The target was a carrier domain-containing protein from Actinomycetes, represented by a sequence that may be just one of its domains. Its binding site was a largely helical surface with adjoining loops, mixing aliphatic side chains with polar and charged ones.

Target sequence: MLTNTPTARIIEEEIRVLLADTLDDDPIGPDDRFGDLGLNSLMLARLVIALEDETGLDPFSGDTSIVDVHTVGDLVGAYERALASRDEQPEPTEDAS

Starting minibinder, 93 residues: SSPEDRAAFMRFAEPMGKLLAILDKKMKNGEEITLEDIDKIIDVLKEGAKDNPKNDVLRDWYLYVKKLRGKPGVENSKIIKLAIDTLKLMVFN

The two are predicted to dock like this:
């Protein structure tokens, strides 16, 4: 089972949209491989583009390579790490008030 | 797959891999992805699709990047950069 975070829910929803009529309502787990779900590389491009539009996060512009992302859990982890890195930058002027 | 099919795929994968490595470095250095860069991707995909006519994913990538190329403002766009990054999956997987 994927963790029940907002990021995991968004990713699961987008995968279900891309796979629509070919995917049952069974849970998507962190160990599910994209190929086993029926996602090819172009569908993964569409997924990542949609996720960047929805989250504003780009985990693959830095040290994380998309070629190392094999499972849904890998993808969730990449976005959660990108979110955590953004939150490590405190906003000194706004929080000082 | 046959030796002939593997050789045909490698004729695509080798030049694409070299091009993607150059473009990946440009993106990491903050350099712009130009229309010329996109046209190079399209040319490699076009030849790859011709050499690998049964490879539906390769043909669909060609058609997709060609469609993106026709959109105003595609150079250095977030969409083209994400497409380039995910295209690596065909070459390195």
């Amino acid at each position: 089972m994927l963790t029940n975070t907002p990021t995991a829910r968004i990713i699961e929803e987008e995968i279900r949209v891309l796979l629509a009529d070919t995917l049952d309502d069974d849970p998507i787990g962190p160990d599910d491989r994209f190929g086993d779900l029926g996602l090819n590389s172009l569908m993964l491009a569409r997924l990542v583009i949609a996720l960047e539009d929805e989250t504003g996060l780009d985990p693959f512009s830095g040290d994380t390579s998309i070629v190392d992302v094999h499972t849904v859990g890998d993808l969730v982890g990449a976005y959660e790490r990108a979110l955590a890195s953004r939150d490590e930058q405190p906003e000194p002027t706004e929080d000082a008030s | 797959s046959s030796p002939e099919d593997r050789a045909a795929f490698m004729r695509f994968a080798e030049p694409m891999g070299k091009l993607l490595a150059i473009l990946d470095k440009k993106m990491k250095n903050g350099e712009e992805i130009t229309l010329e860069d996109i046209d190079k991707i399209i040319d490699v995909l076009k030849e790859g699709a011709k050499d690998n006519p049964k490879n539906d994913v390769l043909r669909d990538w060609y058609l997709y990047v060609k469609k993106l190329r026709g959109k105003p403002g595609v150079e250095n766009s977030k969409i083209i950069k994400l497409a380039i990054d995910t295209l690596k999956l065909m070459v390195f997987n």

The site comprised target S41, L42, L44, A45, R46, V48, I49, E52, I66 and V67 in helices, with N40, D58 and S65 in loops. The binder faced it with helix 3 (V57, W61, Y64) and helix 4 (I79, L82, T86, L89). Every structure, gain and loss described here was computed rather than measured. Each candidate was made from the best design so far, the incumbent, and compared with it.

The first candidate combined D60→E, Y64→E and L82→F. Binder D60 had grazed target L42, Y64 had packed against it, and L82 had rested on target I49 and E52. The set was predicted to be strongly deleterious. No reliable pose emerged. A carboxylate replacing the ring beside a leucine was a plausible liability, though the three effects could not be separated.

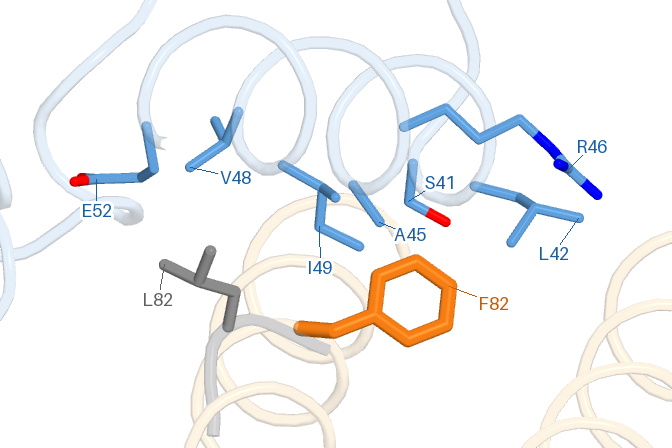
L82→F laid onto the earlier pose near target A45, V48, I49 and E52, with the old side chain gray, the new one orange and target residues blue. The close-ups each come from a single predicted structure, whose polar contacts are dashed; the text goes by what most predictions agree on, which may be fewer bonds.

L82→V, made alone, shortened the side chain that met target I49 and E52. The calculation disfavored it. The binder could no longer be placed with confidence, perhaps because valine, although equally nonpolar, lacked the reach and shape of leucine.

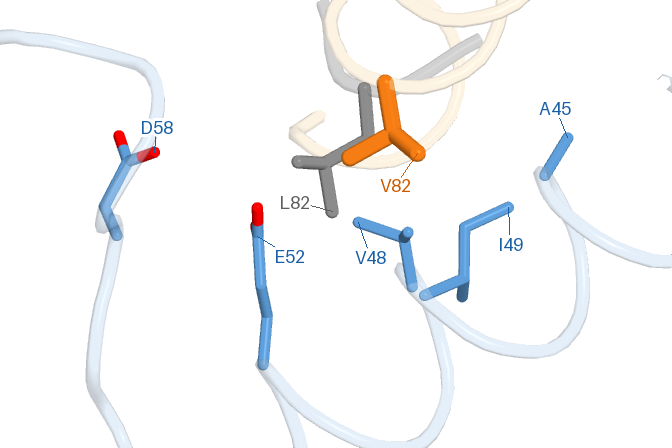
L82→V beside target V48, I49 and E52.

In helix 4, T86 lay against target A45 and V48, and the next candidate carried T86→Y. The predicted effect was strongly negative. Its docking was uncertain, but a threonine so close to the target helix probably left little room for an aromatic ring.

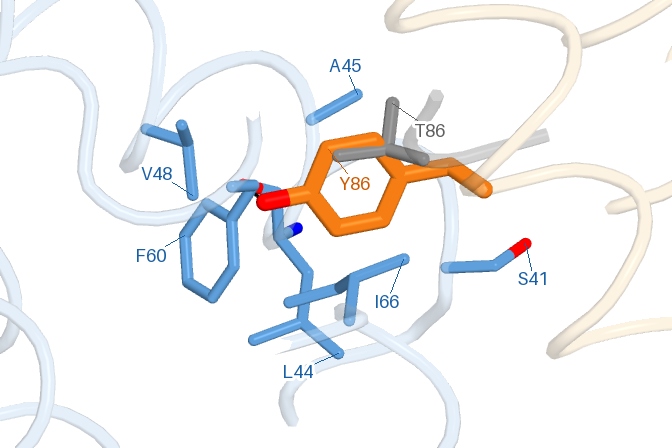
T86→Y with target L44, A45, V48 and I66.

D60→Y and L89→H were then paired, replacing a marginal contact with target L42 and a leucine nestled among target L44, I66 and V67. Together they were expected to reduce affinity sharply. No dependable complex resulted. A polar imidazole may have suited that aliphatic patch poorly, although the tyrosine could also have contributed.

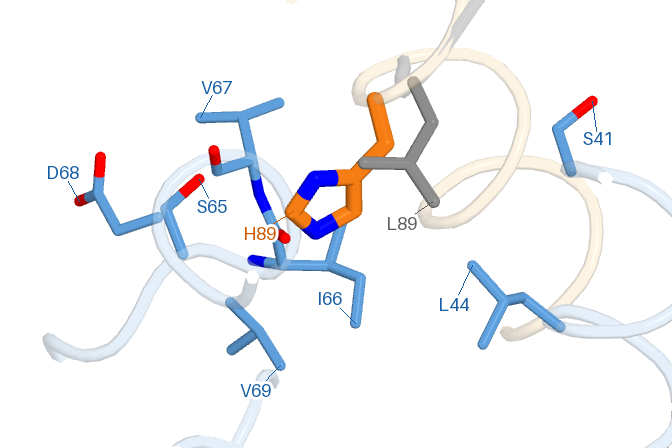
L89→H superimposed on the earlier pose, near target L44, I66 and V67.

Another candidate joined L82→K, M90→V and F92→L. Binder L82 had packed on target I49 and E52, M90 had brushed target S41, and F92 had no persistent partner. This combination was disfavored by the calculation, and its pose was unresolved. Lysine might in principle have paired with E52, but any such benefit apparently failed to offset the loss of leucine or the other substitutions.

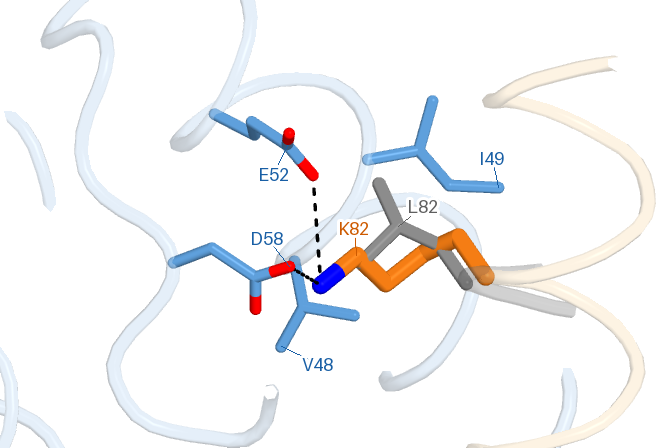
L82→K near target I49, E52 and D58.

Y64→F, L82→F and D85→I came as a group. The tyrosine had covered target L42, the leucine had met target I49 and E52, and the aspartate had lightly touched target F60 and I66. The predicted effect was negative. With no trustworthy pose, no single cause could be identified, but making the face more hydrophobic was evidently not enough.

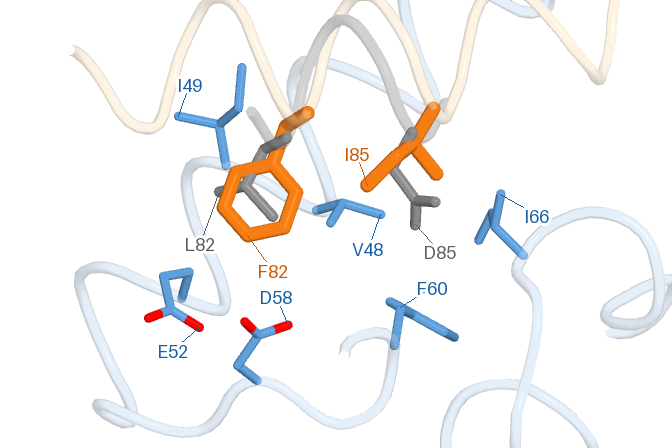
L82→F and D85→I with target I49, E52, F60 and I66.

Binder W61 hydrogen-bonded to target S41 and packed against S41, L42 and A45, while T86 contacted target A45 and V48. The substitutions W61→S and T86→W were predicted to be highly deleterious. The model settled on no clear arrangement. Removing a broad contact from one helix and crowding a close approach on the other could each have been responsible.

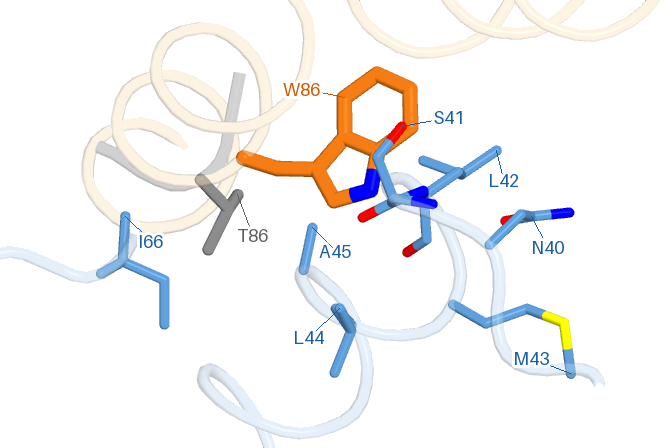
T86→W overlaid on the earlier pose, beside target S41, L44, A45 and I66.

In helix 3, V57→N and D60→V altered a residue packed on target N40 and another at the fringe of target L42. The calculation strongly disfavored the pair. No convincing pose showed the new asparagine bonding to N40. Valine's nonpolar packing, the aspartate's charge, or both may have been missed.

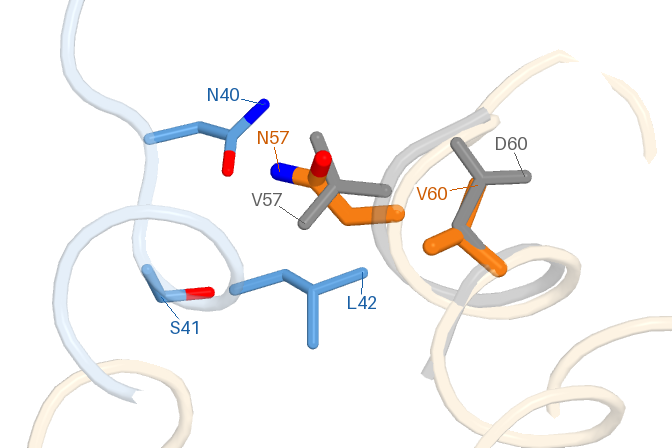
V57→N and D60→V laid onto the earlier pose, with target N40, S41 and L42.

K88→L replaced a lysine that only skimmed target V67. This substitution was expected to reduce affinity greatly, and the binder's placement became uncertain. So light a contact did not explain the loss, though a positive charge may have been useful opposite this acidic target.

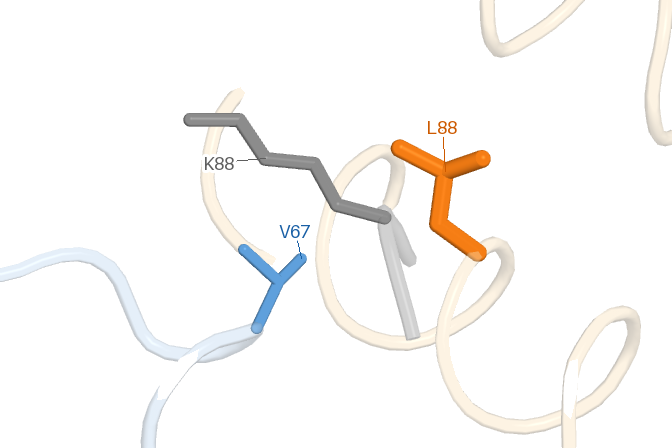
K88→L next to target V67.

T86→S and L89→I removed a methyl group facing target A45 and V48 and reshaped the side chain lying on target L44, I66 and V67. The pair was predicted to be beneficial and became the incumbent. S86 only grazed target S41, A45 and I66, while I89 packed on S41 and I66. Elsewhere, binder W61 lost its packing on target A45, and L82 its packing on target E52. The smaller residue and the altered branching may have let helix 4 seat differently, but neither could be credited alone.

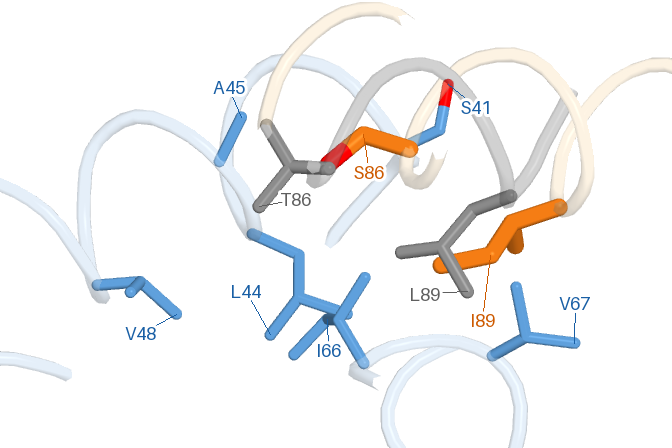
T86→S and L89→I among target S41, L44, A45, V48, I66 and V67.

On this new background, D60→N exchanged a carboxylate for an amide at the edge of target L42. The calculation disfavored the substitution. Asparagine kept the same faint contact, so packing offered no explanation. The negative charge, removed or repositioned in every substitution here, may have mattered.

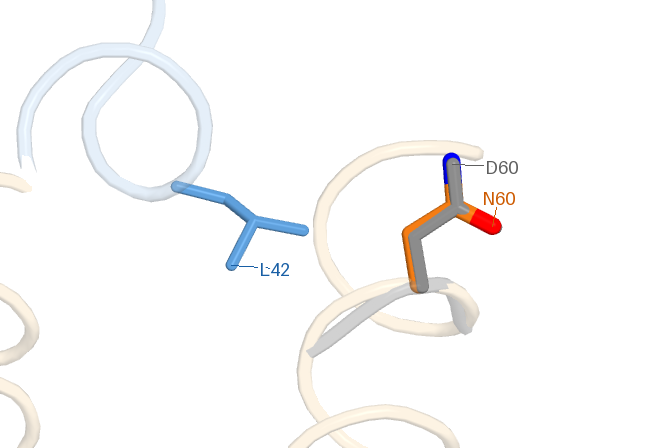
D60→N alongside target L42.

Y64→F, now on its own, removed the hydroxyl from the ring lying on target L42. It was expected to enhance affinity and was carried forward. F64 retained L42 and also packed against target R46. A wholly nonpolar ring probably fitted better between the leucine and the arginine side chain. Its earlier appearance with L82→F and D85→I, on a different background, had given no sign of this benefit.

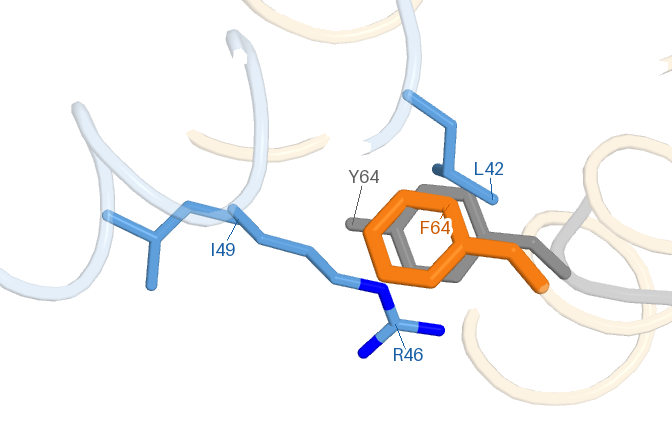
Y64→F with target L42, R46 and I49.

The incumbent's W61 packed on target S41 and L42 and hydrogen-bonded to S41. For W61→F, the predicted effect was large and negative. Phenylalanine kept both packing partners but lost the hydrogen bond, and binder F64 slipped off target R46. Binder D85 gained a hydrogen bond to target S65 and packing on I66 and V67, without compensating. The indole probably mattered for combining a broad surface with an NH donor, a combination neither phenylalanine nor serine offered.

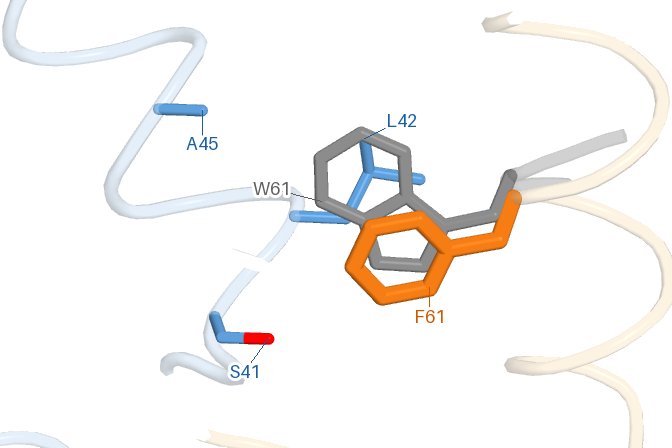
W61→F against target S41, L42 and A45.

I79→M and D85→I changed a residue resting on target I49 and one loosely adjoining target S65, I66 and V67. They were predicted to be severely deleterious, and no credible pose was found. D85→I had now appeared in two disfavored candidates, hinting that this position preferred a polar residue, but it was never tested alone.

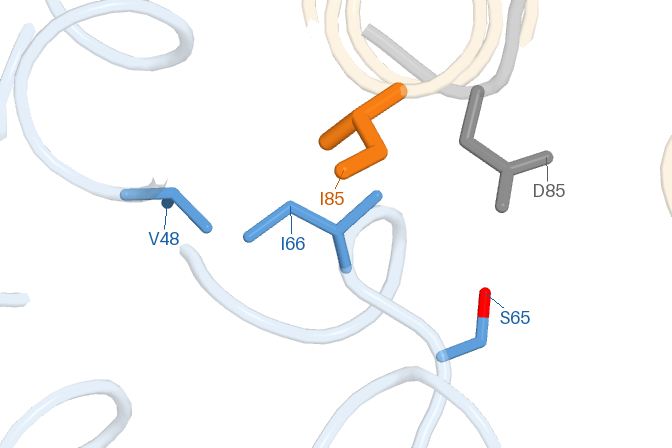
D85→I near target V48, S65 and I66.

M90→Q put an amide where methionine had made glancing contact with target S41. The substitution was strongly disfavored by the calculation, even though Q90 formed a hydrogen bond to S41. Desolvating the amide may have cost more than the bond returned, or methionine's long nonpolar chain may have supported the binder's own packing.

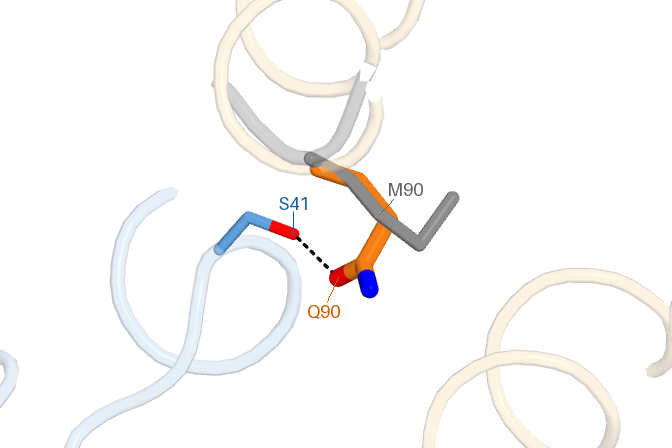
M90→Q facing target S41.

E32→K, in a binder loop, was combined with L58→I and G70→Q in helix 3. None of the original residues touched the target consistently. The three together were predicted to be beneficial, and this candidate became the incumbent. The new residues likewise made no steady contact, and binder I79 lost its packing on target I49, so the contacts left the gain unexplained. A more positive charge or a firmer helix without glycine might have helped indirectly.

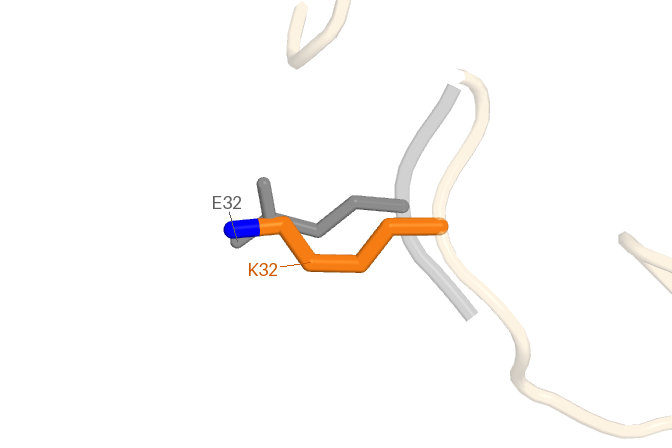
E32→K, with no target residue close enough to be drawn.

S86→R and I89→V enlarged a residue just touching target S41, A45 and I66 and trimmed one packed on target S41, I66 and V67. The pair was expected to reduce affinity substantially. No well-defined pose remained. Arginine probably crowded position 86, as tyrosine and tryptophan may have done, while valine might have underfilled the neighboring patch.

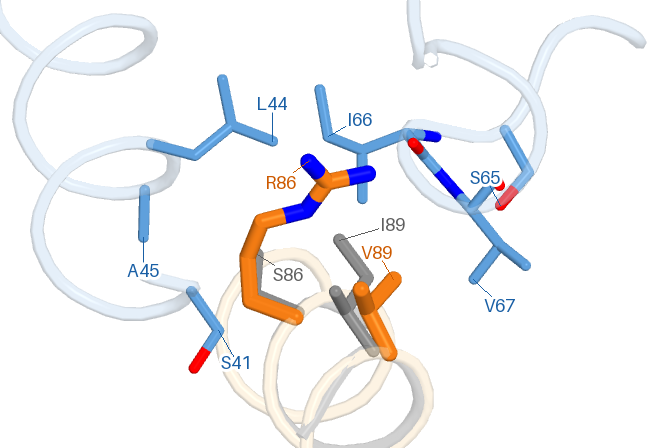
S86→R and I89→V superimposed on the earlier pose, near target S41, A45, I66 and V67.

The best design overall therefore carried E32→K, L58→I, Y64→F, G70→Q, T86→S and L89→I. The calculation favored it far above the starting design and modelled its interface with confidence.

Final sequence: SSPEDRAAFMRFAEPMGKLLAILDKKMKNGEKITLEDIDKIIDVLKEGAKDNPKNDVIRDWYLFVKKLRQKPGVENSKIIKLAIDSLKIMVFN

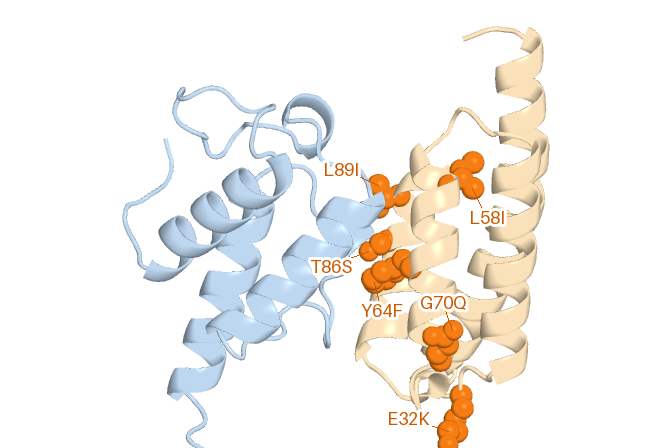
The final complex, with the target pale blue, the binder pale orange and side chains differing from the start as orange spheres.

On helix 3, the predictions favored tryptophan at binder position 61, covering target S41 and L42 and hydrogen-bonding to S41, and phenylalanine at 64, against target L42 and R46. Binder V57 completed this side by packing on target N40.

On helix 4, they favored medium-sized aliphatic residues on either side of a small one. Leucine at 82 lay against target A45, V48, I49 and I66, and isoleucine at 89, introduced together with serine at 86, met target S41, I66 and V67. Two binder lysines flanked this core: K88 packed on target V67, and K78, never varied, formed salt bridges with target E52 and D58.

The predictions argued against shortening L82, placing bulk at 86 or giving up the indole at 61. They also favored keeping binder D60, K88 and M90, and less certainly D85, however marginal their contacts had looked. Neither extra hydrophobicity at the rim nor an added hydrogen bond was enough in itself to raise predicted affinity.